A histidine in a short strand near the N-terminus was the landmark of this site: several side chains of the starting nanobody gathered around it, while the CDR3 backbone ran alongside the strand. The target was a DUF3331 domain-containing protein from Caballeronia, possibly just one domain of it. Every structure and binding effect described here was computed, and none was measured at the bench.

Target sequence: MGPAANGHVSITIRERLTSRTASVSWSDSQLGCFAEQVWSLGRARVEDVCSISGEHIARGDPVFRPRKMRPPAINERSVIAAHHVLDAPLAE

Starting nanobody (VHH): QVQLQESGGGSVQAGGSLRLSCVASGSISGIESMDWYRQAPGKQRELVAGIKSSGRTYYGDFVKGRFTISRDNAKNTVYLQMDSLKPEDTAVYYCAATQKLSSVTSDYYWGHGTQVTVSS

Numbering runs sequentially along each chain, without an antibody scheme, so the histidine is target H8. All changes were in the nanobody, and each mutant was built from and compared with the reference, the best design up to that point.

## Mutant 1: S102K

S102, in CDR3, only grazed target I52. Lysine here brought a large predicted loss, and the mutant could not be placed on the target with confidence. A long, charged side chain may have disturbed the loop, though so faint a contact could not explain the effect.

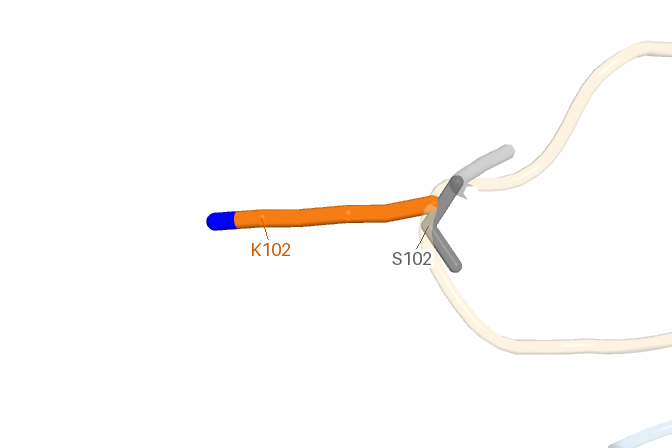
S102K, with the mutant laid onto the earlier pose, shows the old side chain in gray and the new in orange; target residues, blue in these close-ups, are too distant to be drawn here. Only one of the repeated predictions is pictured each time, with dashes for its possible hydrogen bonds; a bond that most other predictions lack is treated as absent in the text.

## Mutant 2: Y109R

The ring of CDR3 residue Y109 lay against target H8. Exchanging it for arginine gave a large predicted loss. Again no reliable pose emerged; a flexible cation was probably a poor substitute for a ring beside the histidine.

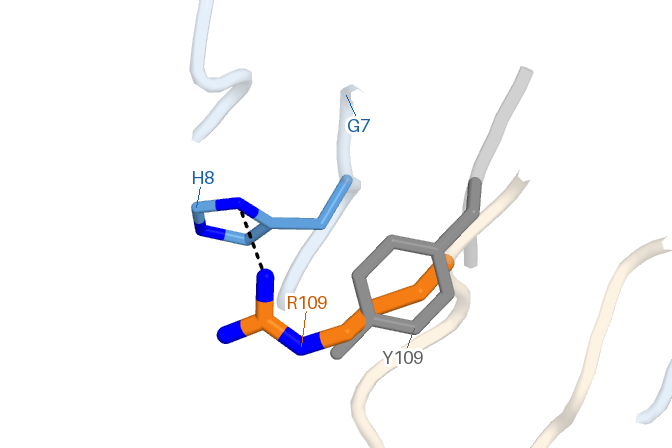
Y109R is shown with target G7 and H8.

## Mutant 3: D35N

In CDR1, D35 rested against target V49. Its neutral counterpart, asparagine, produced a predicted gain and was carried forward. N35 only brushed V49, while nanobody D61 gained a backbone hydrogen bond to target E47 and nanobody Y94 left target P3. The likely benefit was the removal of a negative charge beside a hydrophobic valine, near the target's acidic E47 and D48.

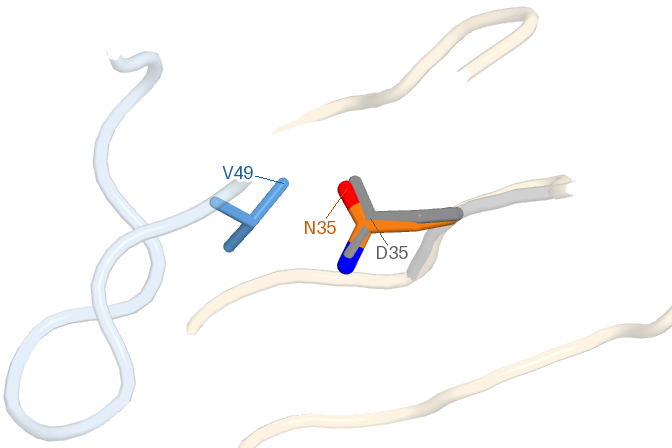
D35N is shown with target V49.

## Mutant 4: K100W

K100, in CDR3, made only glancing contact with target I52. The tryptophan mutant showed a predicted loss. W100 did settle against target I52 and S53, but the backbone hydrogen bond from nanobody D61 to target E47 disappeared. The added surface may not have repaid the cost of fitting a bulky ring or giving up a positive charge.

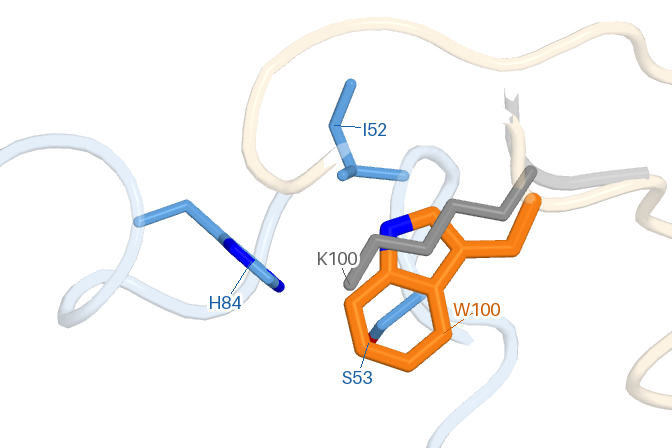
K100W is shown with target I52, S53 and H84.

## Mutant 5: Y109F

In the current reference, Y109 both lay against target H8 and hydrogen-bonded to it. Removing its hydroxyl left predicted binding essentially unchanged, and tyrosine stayed. F109 kept the ring contact without the hydrogen bond, suggesting that the hydroxyl contributed little.

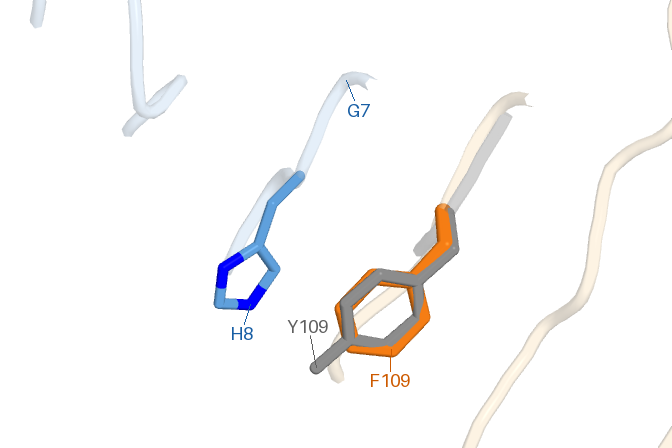
Y109F is shown with target G7 and H8.

## Mutant 6: S33T

S33, in CDR1, sat against target G54 and hydrogen-bonded to its backbone. A large predicted loss followed the change to threonine. T33 still touched G54 but lost the bond, and farther away nanobody Q1 and W110 lost hydrogen bonds to target H8 and N6. Glycine lets a partner approach the backbone closely, and threonine's extra methyl probably spoiled the hydroxyl's position in that tight space.

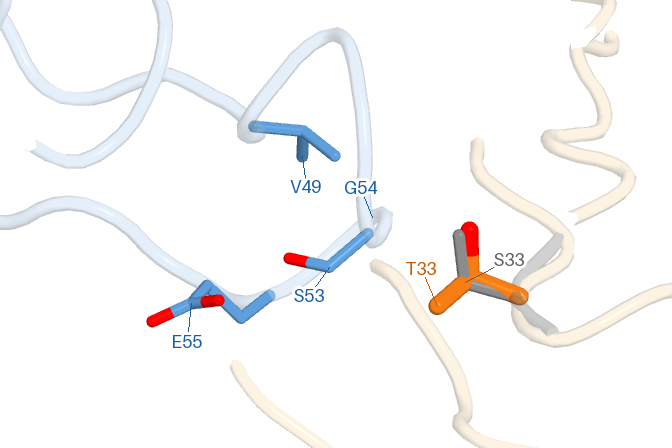
S33T is shown with target V49, S53, G54 and E55.

## Mutant 7: S106A

CDR3 residue S106 paired backbone to backbone with target I11 and leaned on target I52. With alanine there was a predicted gain, and this mutant became the reference. A106 preserved both interactions, and nanobody V104 picked up target L90. The serine hydroxyl had no hydrogen bond to the target in the preceding reference, so a methyl likely suited these isoleucine surroundings better.

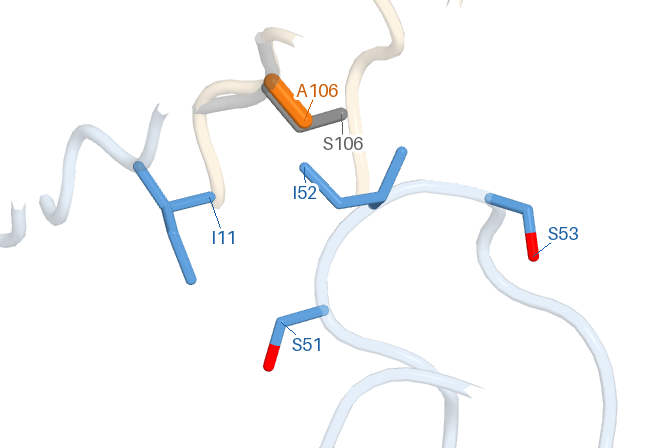
S106A is shown with target I11, S51, I52 and S53.

## Mutant 8: Y58H and Y109F

Y58, in CDR2, covered target V49 and H56, while Y109 lay against target H8. Changed together, they made no appreciable difference to predicted binding, and neither change was kept. H58 gave up V49, stayed against H56 and hydrogen-bonded to target E47 and H56; F109 retained H8. Since Y109F had been neutral alone, position 58 plausibly traded hydrophobic contact for polar bonds of similar worth.

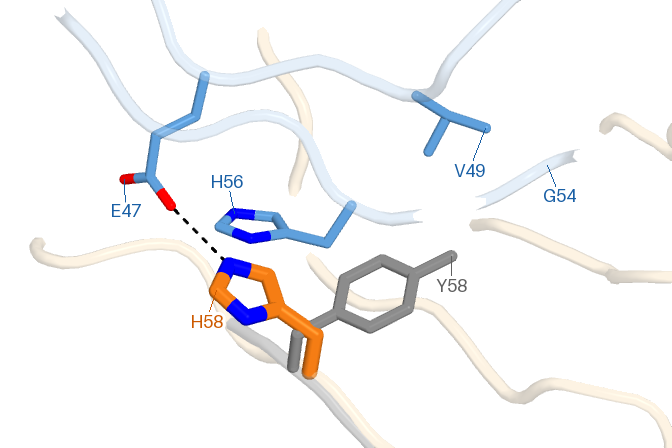
Y58H is shown with target E47, V49, G54 and H56.

## Mutant 9: E32D and S33T

In CDR1, E32 skimmed target S53, and S33 held its hydrogen bond to the target G54 backbone. The pair of changes led to a predicted loss. D32 had no lasting target contact, and T33 again touched G54 without bonding to it. Threonine was the likelier cause, given its earlier behavior, but E32D was never tested alone.

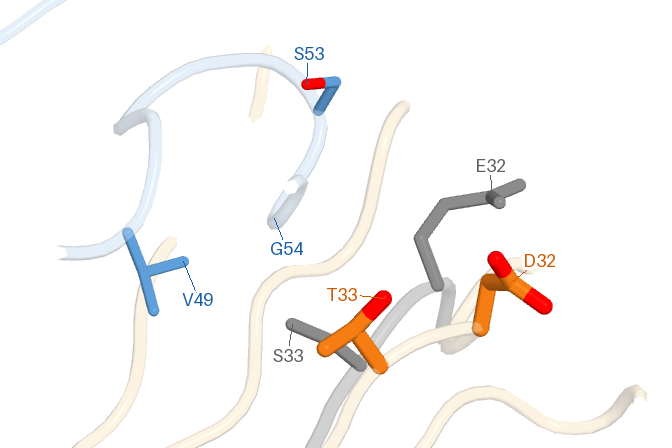
S33T and E32D are shown with target V49, S53 and G54.

## Mutant 10: S102N

S102 still had only its faint contact with target I52. Asparagine gave neither a predicted gain nor a loss, so serine remained. N102 made no persistent contact with the target. Set beside the lysine result, this suggested that the position accepted compact, neutral side chains without needing them to touch anything.

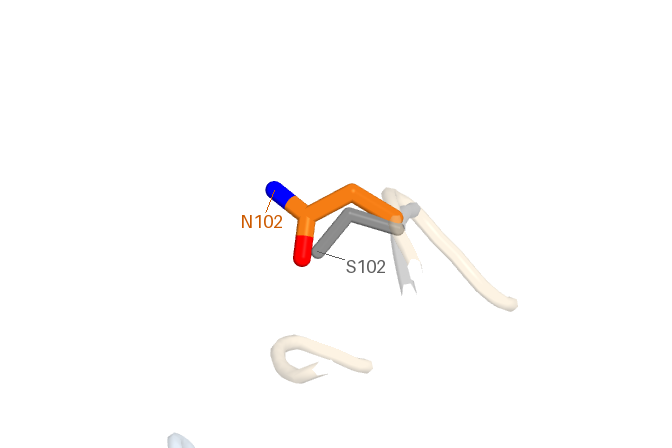
S102N is shown with no target residue close enough to be drawn.

## Mutant 11: S33T and Y109S

These changes replaced S33, bonded to the target G54 backbone, and Y109, resting on target H8. The predicted loss was large. T33 once more lacked the hydrogen bond, while S109 still reached H8. Because S33T alone had been very costly, the result could not establish whether losing the ring added to the damage.

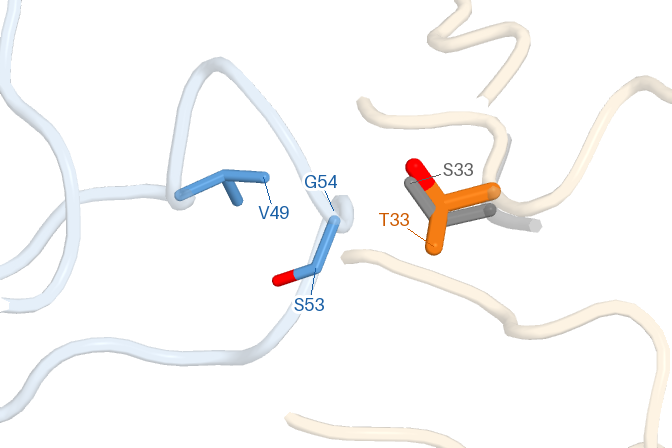
S33T is shown with target V49, S53 and G54.

## Mutant 12: S103A

S103, in CDR3, lay at the fringe of target I52, H84 and P89. Predicted binding held level with alanine, and the change was not adopted. A103 made firmer contact with P89, but nanobody V104 lost target L90, so one small hydrophobic contact may have offset another.

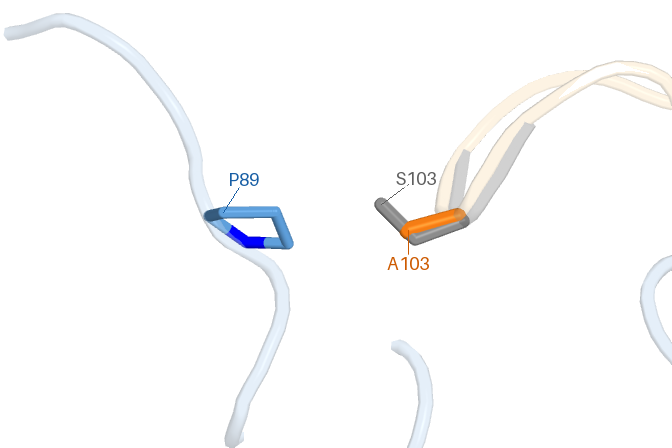
S103A is shown with target P89.

## Mutant 13: K52R

CDR2 residue K52 hydrogen-bonded to the backbone of target S53 and lay along target E55. Arginine was about even with the reference in predicted binding, and lysine was retained. R52 stayed beside E55 but lost the hydrogen bond. That bond was apparently dispensable, at least with a long, positive side chain still next to the glutamate.

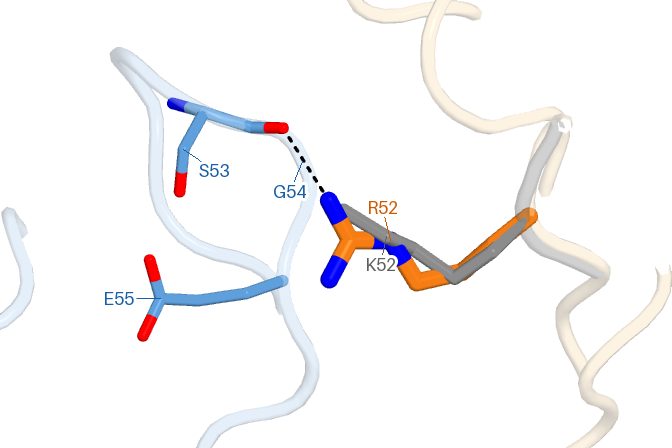
K52R is shown with target S53, G54 and E55.

## Mutant 14: E32K and Y109H

Before these changes, E32 lightly touched target S53 and Y109 lay against target H8. Together they yielded a predicted gain, and both entered the reference. K32 only brushed target S53 and G54, and H109 only brushed target N6, but the whole pose shifted.

Nanobody R45 and Y94 now met target A4, and nanobody K52 met target H56, while the hydrogen bonds from nanobody Q1 to target H8 and nanobody Y37 to target D48 were lost. CDR3 paired two residues earlier along the target strand, with nanobody V104 opposite I11 instead of I13. The charge reversal may have suited the region around target E55, but the new side chains' weak contacts did not explain the gain, and this mutant could not separate their effects.

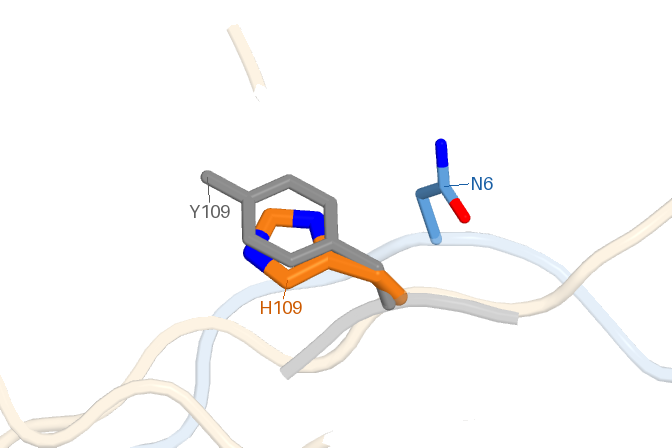
Y109H is shown with target N6, with the old binder laid onto the new pose.

## Mutant 15: V104I

V104, in CDR3, now lay against target I11 and shared backbone hydrogen bonding with it. Lengthening it to isoleucine caused a large predicted loss. The pose moved again: I104 paired with target I13, older contacts such as nanobody Y37 to target D48 returned, and the newer ones with target A4 vanished. The extra carbon probably fitted poorly beside I11, pushing the strands out of register.

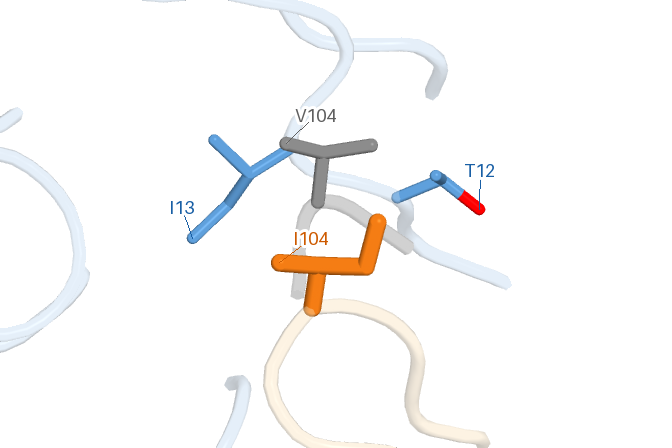
V104I is shown with target T12 and I13, with the old binder laid onto the new pose.

## Mutant 16: H109Y

H109 had only marginal contact with target N6. Restoring tyrosine left predicted binding much as it was, so histidine stayed. Y109 sat more fully against N6, to no evident benefit. This mutant differed from the reference of mutant 7 only by E32K, which pointed to the lysine as the main source of the gain in mutant 14.

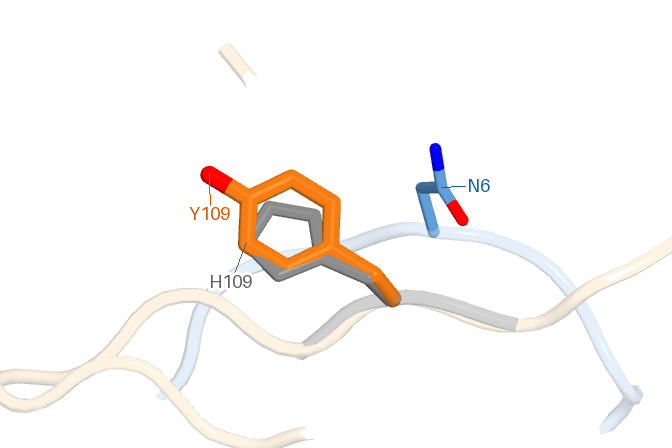
H109Y is shown with target N6.

## What the target favored

The best design overall was mutant 14, carrying E32K, D35N, S106A and Y109H. It showed a large predicted gain over the start and had a confidently modelled interface.

Final nanobody: QVQLQESGGGSVQAGGSLRLSCVASGSISGIKSMNWYRQAPGKQRELVAGIKSSGRTYYGDFVKGRFTISRDNAKNTVYLQMDSLKPEDTAVYYCAATQKLSSVTADYHWGHGTQVTVSS

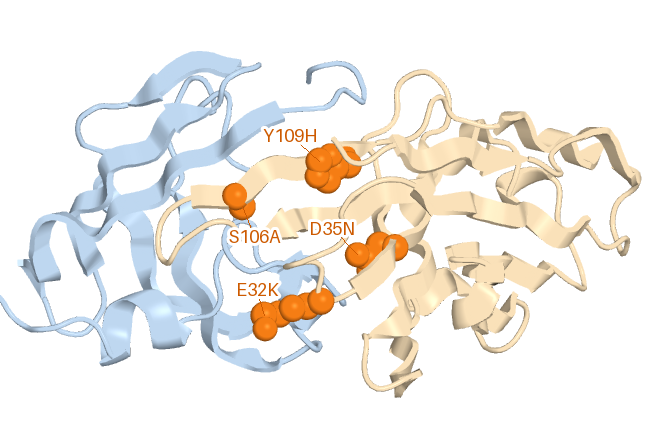
The whole final complex is shown with the target in pale blue, the binder in pale orange and the side chains that differ from the start as orange spheres.

The predictions favored an interface built on strand pairing, with nanobody V104, A106 and Y108 bonded through their backbones to target I11, V9 and G7. Side chains reinforced it: nanobody D107 hydrogen-bonded to target H8, and Y108 to target D28. Framework residues Q44, R45, L47, Y94 and W110 extended the contact surface, although they, like D107 and Y108, were never varied.

Where the nanobody was varied, the predictions favored close-fitting nonpolar residues in the paired strand, valine at 104 and alanine at 106. In CDR1 they favored serine at 33 to reach the target G54 backbone, neutral asparagine at 35 and, by inference, lysine at 32. Position 109 accepted tyrosine, phenylalanine or histidine in the settings tried, and 52, 58 and 103 tolerated modest substitutions. The changes to avoid, by these predictions, were extra bulk at 33 or 104, tryptophan at 100, lysine at 102 and arginine at 109.